Side-chain replacements in a minibinder against an Immunity protein 30 domain-containing protein

The target is an Immunity protein 30 domain-containing protein from Pseudomonadota.

Target sequence: MDATYDHCLADLRREIETGGARPAVIDIAVNDLLEERRERLPSDLLSLLTDSAEYDEDMFSLIHTAETYDDIAYVRALLTVFPQLVSSSPRWASIVLMRVLNNPLTQAEMVVQLRTASAASKDATREMCDRINSVSPEFLSKTVPVTLTASE

Starting binder sequence: RRRRWRLSFRQRQRVLEKVGYSSDSSREEIAAAILEVAEEDGDEISREDLEDYVIYIMLLLLDFE

Computed backbone of the complex, before any changes:
Amino acid sequence: MDATYDHCLADLRREIETGGARPAVIDIAVNDLLEERRERLPSDLLSLLTDSAEYDEDMFSLIHTAETYDDIAYVRALLTVFPQLVSSSPRWASIVLMRVLNNPLTQAEMVVQLRTASAASKDATREMCDRINSVSPEFLSKTVPVTLTASE
Amino acid sequence: RRRRWRLSFRQRQRVLEKVGYSSDSSREEIAAAILEVAEEDGDEISREDLEDYVIYIMLLLLDFE
Repeated sequence: MDATYDHCLADLRREIETGGARPAVIDIAVNDLLEERRERLPSDLLSLLTDSAEYDEDMFSLIHTAETYDDIAYVRALLTVFPQLVSSSPRWASIVLMRVLNNPLTQAEMVVQLRTASAASKDATREMCDRINSVSPEFLSKTVPVTLTASE
Repeated sequence: RRRRWRLSFRQRQRVLEKVGYSSDSSREEIAAAILEVAEEDGDEISREDLEDYVIYIMLLLLDFE
């Protein structure tokens, strides 16, 4: 009868990990979770990102939904999960970070929050900035403010 | 908030094919490939989404190396 947040989240996790990762099912589950309006949702969704995913649109469903939260909440969630995400799924970690860097307002918020972030969050951020820079030197103007703040 | 445009798996594969799976592909070449695939399918892409997907393809091509 009642679907709780934790039940919906467990169903989403199961679908991603063992259920075939069907895009329509994931889209419905993500929308159901968003309707609960929980502050924890961005971090829960980002924690489900996996480099093992067959369908990239499933990962973008998670990312796009987390991004609907305001930048303060989104960046807080990202920095919280980032050490684990970098360890388990560096490809999606780099994609998520680059999406932040490509949005000036979100990037500015990340610089603010990095000043007081954990050492683990700062280390993970520097690691992924190095990965992004390896793609092209043109990204240095976007990574440098974040890398410098993460080195303080 | 409504779902933003997503590059589907088949569309991604077509983009990669157009750039020859080459990590030497420029941002301009990748953007043109994405726009061409979207046009072929009748999709519309915002400038913001295009820029984000160009970067995603660049990162993906690095992983093929």

All structures and binding effects described here are computed estimates that await experimental confirmation.

1. The mutant carrying L7->E and Y56->L has weaker predicted affinity than the starting design and is not retained. Binder L7 only grazes target E57, whereas Y56 hydrogen-bonds to target D56 and R91 and packs against D56, F60 and I95. Leucine cannot form those bonds, and glutamate may repel E57, but the mutant has no reliable pose to test either explanation.

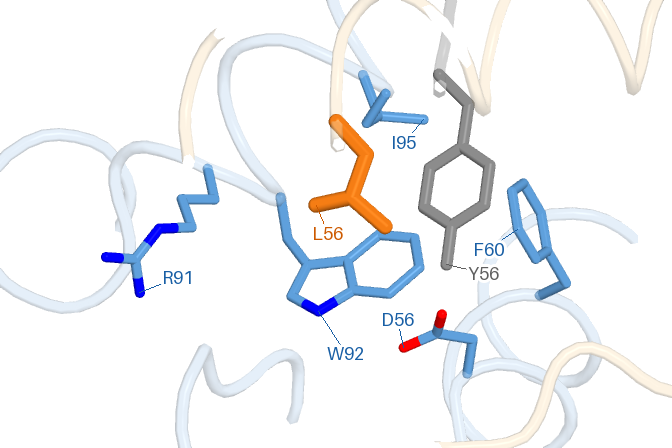
Y56->L is shown with target D56, F60, R91, W92 and I95, with the old side chain gray, the new one orange and target residues blue. The close-ups each come from a single predicted structure, whose polar contacts are dashed; the text goes by what most predictions agree on, which may be fewer bonds.

2. With R1->E and L60->V, modelled binding appears unaffected, and the incumbent stands. Neither residue at binder position 1 contacts the target steadily, and valine, like leucine, only brushes target R91. Binder Y56 and L59 gain packing on target W92 and S94, respectively, without evident benefit.

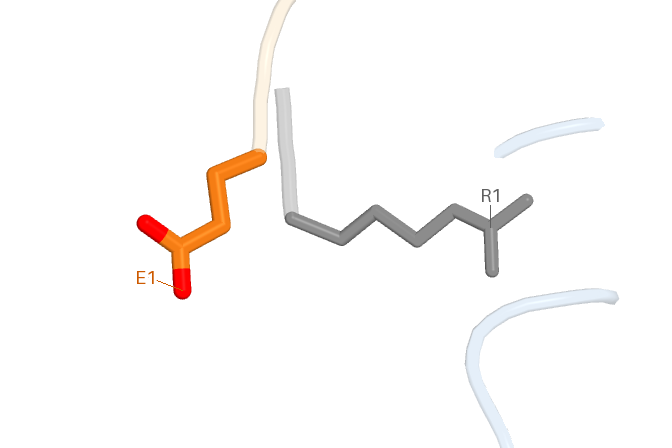
R1->E is shown with the old binder laid onto the new pose and no target residue near enough to draw.

3. Against the incumbent, R3->Q with L7->Q is predicted to be worse and is discarded. Neutral glutamine cannot reproduce the salt bridge from binder R3 to target D27, while L7 has little contact to lose. The lost charge is a plausible cause, although the mutant's placement is uncertain.

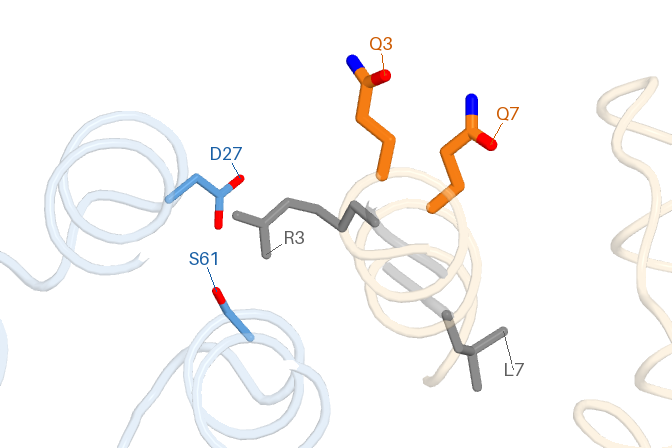
R3->Q and L7->Q, laid onto the earlier pose, are shown with target D27 and S61.

4. Introducing R6->Y and D63->S greatly weakens computed binding, so neither is kept. Binder R6 forms a salt bridge with target D27, hydrogen-bonds to the E57 backbone and packs on E57 and F60. Binder D63 pairs with target R91 and R131. No dependable pose emerges, but removing complementary charges near both ends of the binder probably contributes.

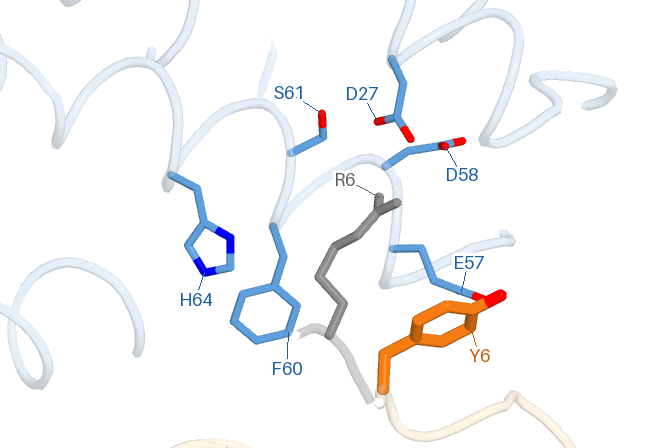
R6->Y is shown with target D27, E57, D58, F60, S61 and H64.

5. The replacements R4->I and L60->I lower predicted affinity, leaving the incumbent in place. Binder R4 packs on target H64 and pairs with E67, but also lies near the like charge of R99. Isoleucine would remove both attraction and repulsion, and binder L60 scarcely meets target R91. With no trustworthy mutant pose, the cause remains unresolved.

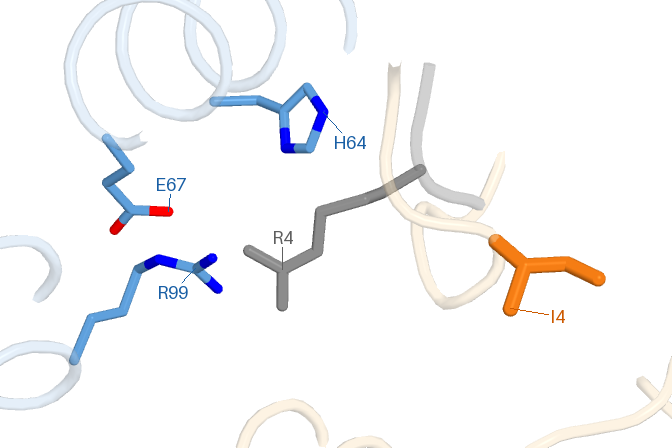
R4->I is shown with target H64, E67 and R99.

6. In the presence of R4->T and Y53->I, computed binding appears unchanged, and the pair is not adopted. Threonine keeps the packing on target H64 without the E67 salt bridge or the charge near R99. Isoleucine loses the tyrosine's contact with target F60, and the pose shifts. Neither original side chain seems indispensable, so the lost salt bridge alone is unlikely to explain mutant 5.

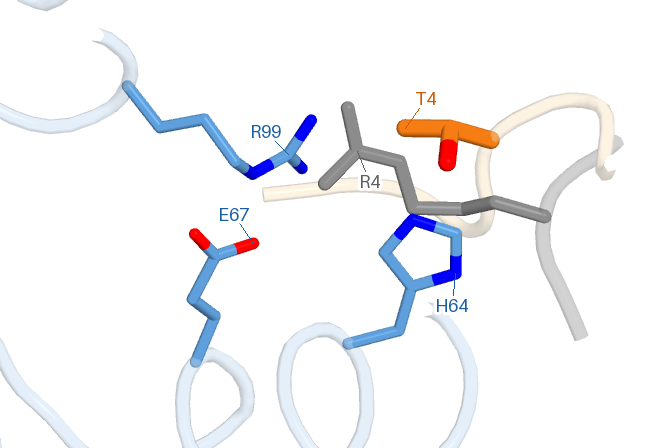
R4->T is shown with target H64, E67 and R99.

7. The mutant with I55->L and L62->V is predicted to bind better and becomes the incumbent. In the binder's third helix, leucine preserves the packing on target M98 and N102 and also reaches F139. Valine, in the following loop, still rests on target V135. Leucine's different branching may suit this largely hydrophobic surface, though the two effects cannot be separated.

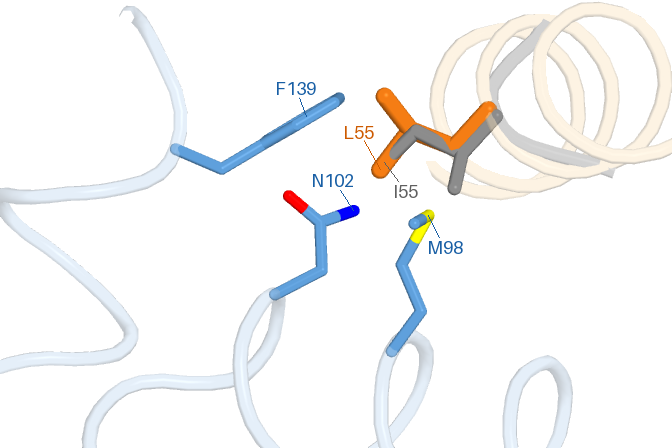
I55->L is shown with target M98, N102 and F139.

8. Adding L7->M and L60->K strengthens modelled binding, and both are carried forward. Methionine, like leucine, merely grazes target E57. Lysine exchanges a marginal contact with target R91 for a salt bridge to D56, a plausible source of the gain. Binder R6 also acquires a salt bridge to target D58 while losing contacts with F60, H64 and the E57 backbone, and binder R12 gains a hydrogen bond to the target's E54 backbone.

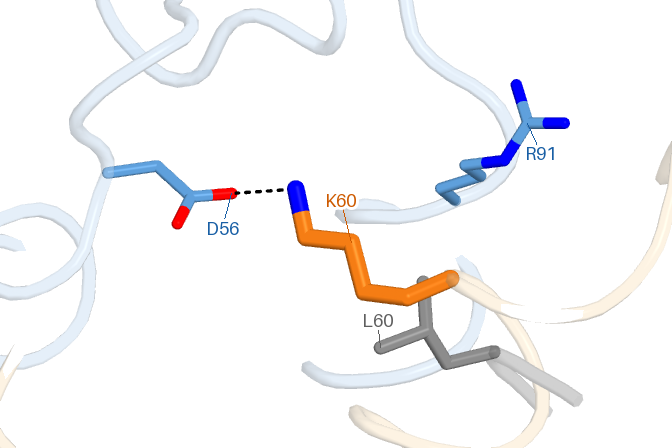
L60->K is shown with target D56 and R91.

9. Together, S8->T and M58->I improve predicted affinity and define the next incumbent. Threonine just reaches target E57, where serine has no steady contact, and neighbouring binder F9 gains a backbone hydrogen bond to E57. Isoleucine only skims target V135, whereas methionine packs on V135 and S136. A better-positioned binder loop might contribute, but the contacts offer no clear explanation.

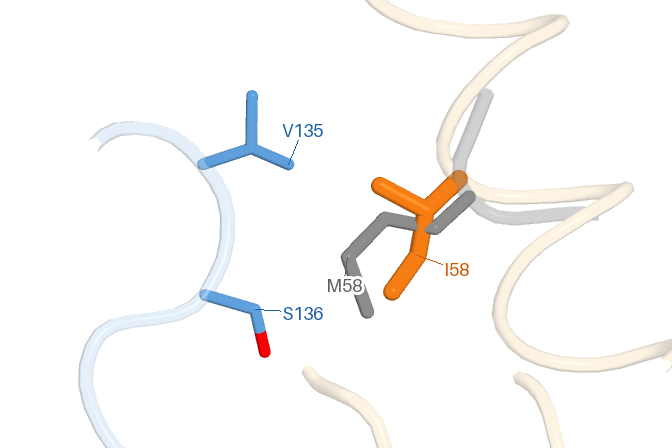
M58->I is shown with target V135 and S136.

10. With R6->H and M7->Y, predicted binding is greatly diminished, and the mutant is set aside. Binder R6 pairs with target D27 and D58, packs on E57 and hydrogen-bonds to S61; histidine only packs on F60. Tyrosine touches E57 as lightly as methionine does. The shorter, mostly neutral histidine seems poorly matched to this acidic patch.

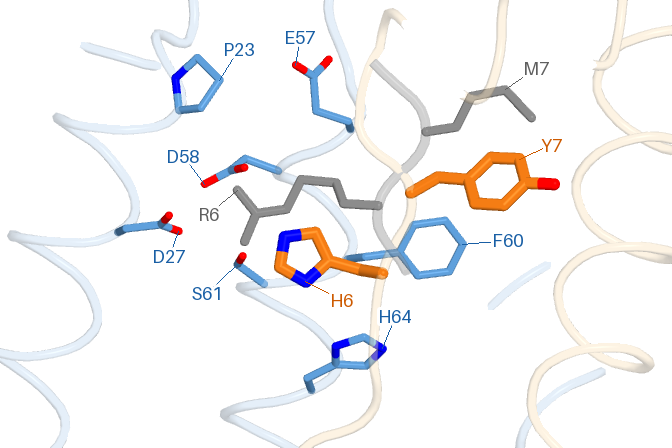
R6->H and M7->Y are shown with target residues including D27, E57, D58, F60 and S61.

11. Relative to the incumbent, R27->A with F64->M is computed to be far worse and is dropped. Binder R27, in the second helix, pairs with target E138 and packs on E138 and F139, whereas alanine hardly reaches the surface. Binder F64 lies against target P90, R91, M128, R131 and V135, but methionine finds no steady contact. The pose shifts, and binder L59 and V62 lose backbone hydrogen bonds to target R91. Either replacement could be responsible.

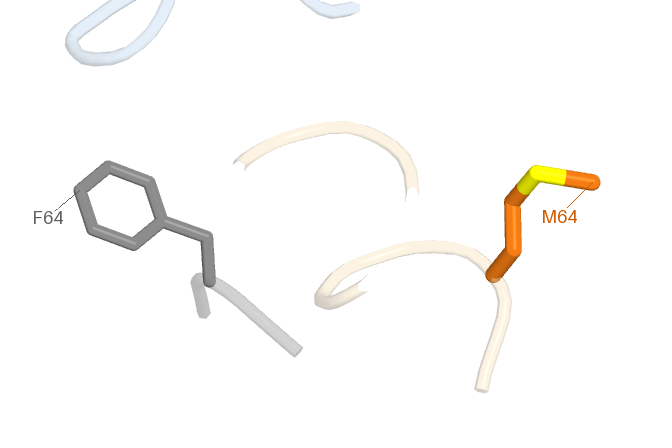
F64->M is shown with the old binder laid onto the new pose and no target residue within drawing range.

12. The replacements Y53->W and F64->H weaken predicted binding and are not kept. Tryptophan retains the packing on target F60 and adds E57, but histidine holds none of the phenylalanine's contacts. Binder L55 and Y56 also lose their packing on target I95. A polar ring at position 64 apparently cannot substitute for a larger hydrophobic one.

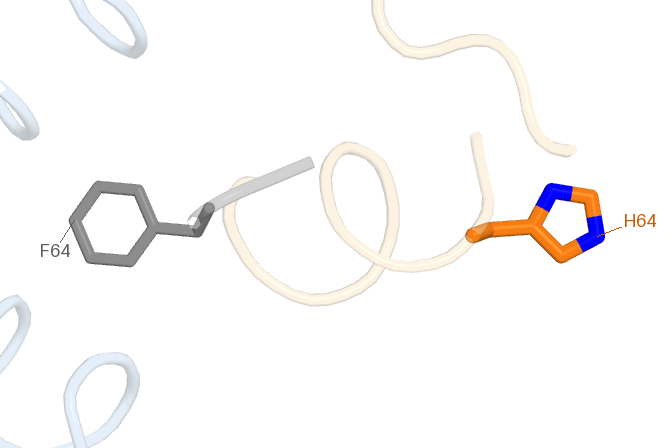
F64->H is shown with the old binder laid onto the new pose and no target residue close enough to appear.

13. Combining D63->W and E65->Y sharply reduces predicted affinity, so the incumbent remains. In the incumbent, binder D63 and E65 only brush target R91 and R131, respectively. Tryptophan packs on target P90, R91 and R131, while tyrosine has no steady partner. The pose shifts, costing binder R6 its salt bridge to target D58 and binder R27 its packing on E138. The added bulk may buy local contact at the expense of the wider fit.

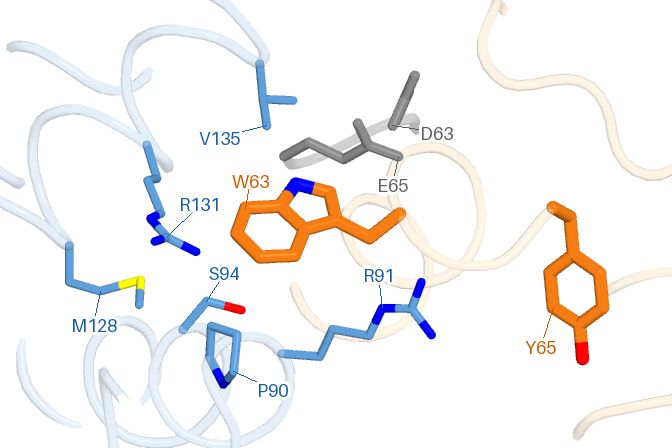
D63->W and E65->Y are shown with target P90, R91, S94, M128, R131 and V135, with the old binder laid onto the new pose.

14. In the presence of R6->Y and F9->Q, modelled binding appears much weaker, and both are rejected. Tyrosine only grazes target D27 and E57, giving up the arginine's salt bridges and hydrogen bond. Glutamine still packs on target Y55 but lacks the backbone hydrogen bond to E57. Mutants 4, 10 and 14 together suggest that position 6 needs arginine's charge and reach, although each carries a second replacement.

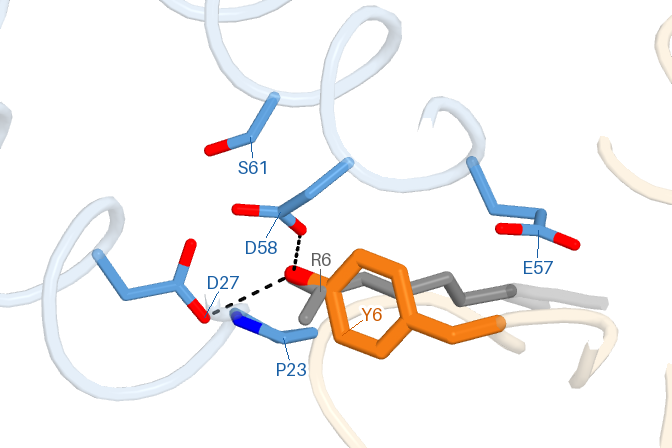
R6->Y is shown with target P23, D27, E57, D58 and S61.

15. The mutant with R27->D and L55->K is predicted to be far worse than the incumbent and goes no further. Aspartate would face target E138 with a like charge in place of a salt bridge. Lysine would bring a charge to the spot where leucine packs on target I95 and M98. Both mismatches are inferred, since the mutant cannot be placed reliably.

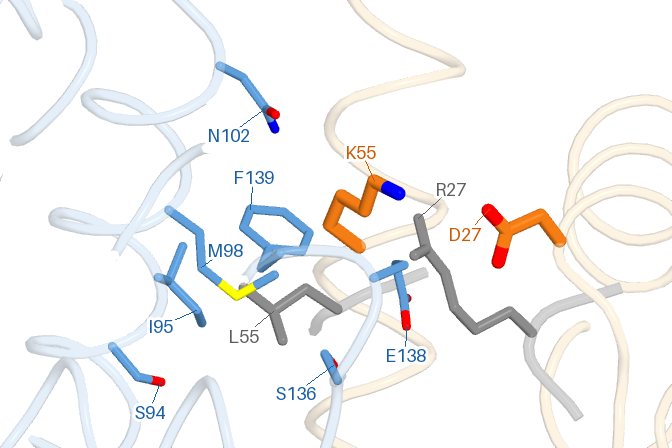
L55->K and R27->D are shown with target residues including I95, M98, E138 and F139.

16. Introducing D52->Y and F64->E greatly weakens computed binding, and the incumbent is retained. Binder D52 packs on target F60 and forms a salt bridge with R99 that tyrosine cannot supply. Glutamate removes the ring at binder position 64, and nearby target R91 and R131 seem not to compensate. No convincing pose is available to apportion the loss.

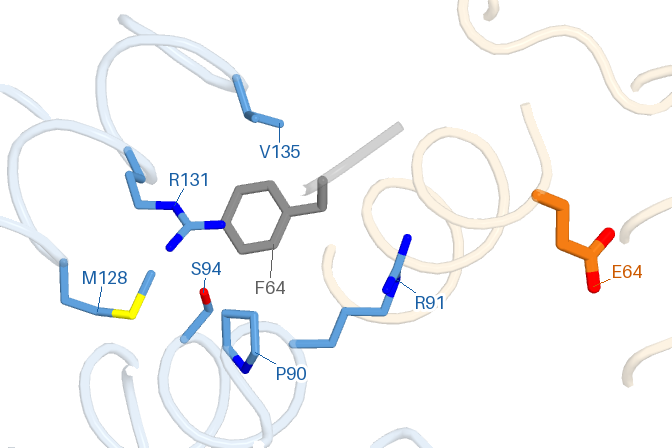
F64->E, laid onto the earlier pose, is shown with target P90, R91, S94, M128, R131 and V135.

17. The replacements R1->S and W5->F improve predicted affinity and are adopted. Neither binder position contacts the target steadily before or after, so the contacts do not account for the gain.

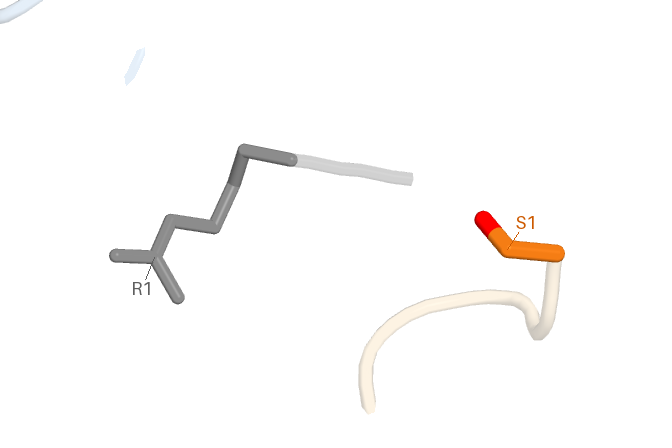
R1->S is shown with the old binder laid onto the new pose and no target residue near enough to draw.

Mutant 17 is the best design overall, with a confidently modelled interface and far better predicted binding than the start. It carries R1->S, W5->F, L7->M, S8->T, I55->L, M58->I, L60->K and L62->V.

Final binder sequence: SRRRFRMTFRQRQRVLEKVGYSSDSSREEIAAAILEVAEEDGDEISREDLEDYVLYIILKLVDFE

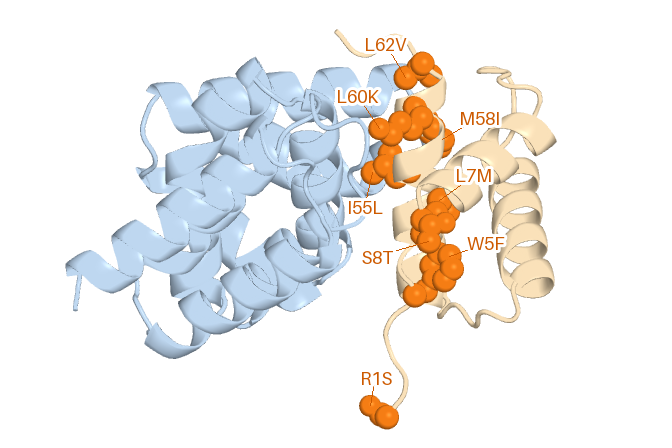
The final complex is shown with the target pale blue, the binder pale orange and side chains that differ from the start as orange spheres.

The predictions favor complementary charges around a hydrophobic centre, although the paired replacements leave individual contributions uncertain. On the binder, they favor arginine at position 6 for target D27 and D58, R12 and K60 for target D56, R27 beside target E138, and D52 opposite target R99. Binder L55 and L59 supply aliphatic packing around target I95, Y56 combines packing there with a hydrogen bond to target D56, and F9 rests on target Y55. Position 64 is best served by phenylalanine, lying against target P90, R91, M128, R131 and V135.

The same predictions disfavor histidine or tyrosine at binder position 6, alanine or aspartate at 27, lysine at 55, methionine, histidine or glutamate at 64, and bulky aromatics placed together at 63 and 65. Extra contact at one site appears useful only when the rest of this arrangement is preserved.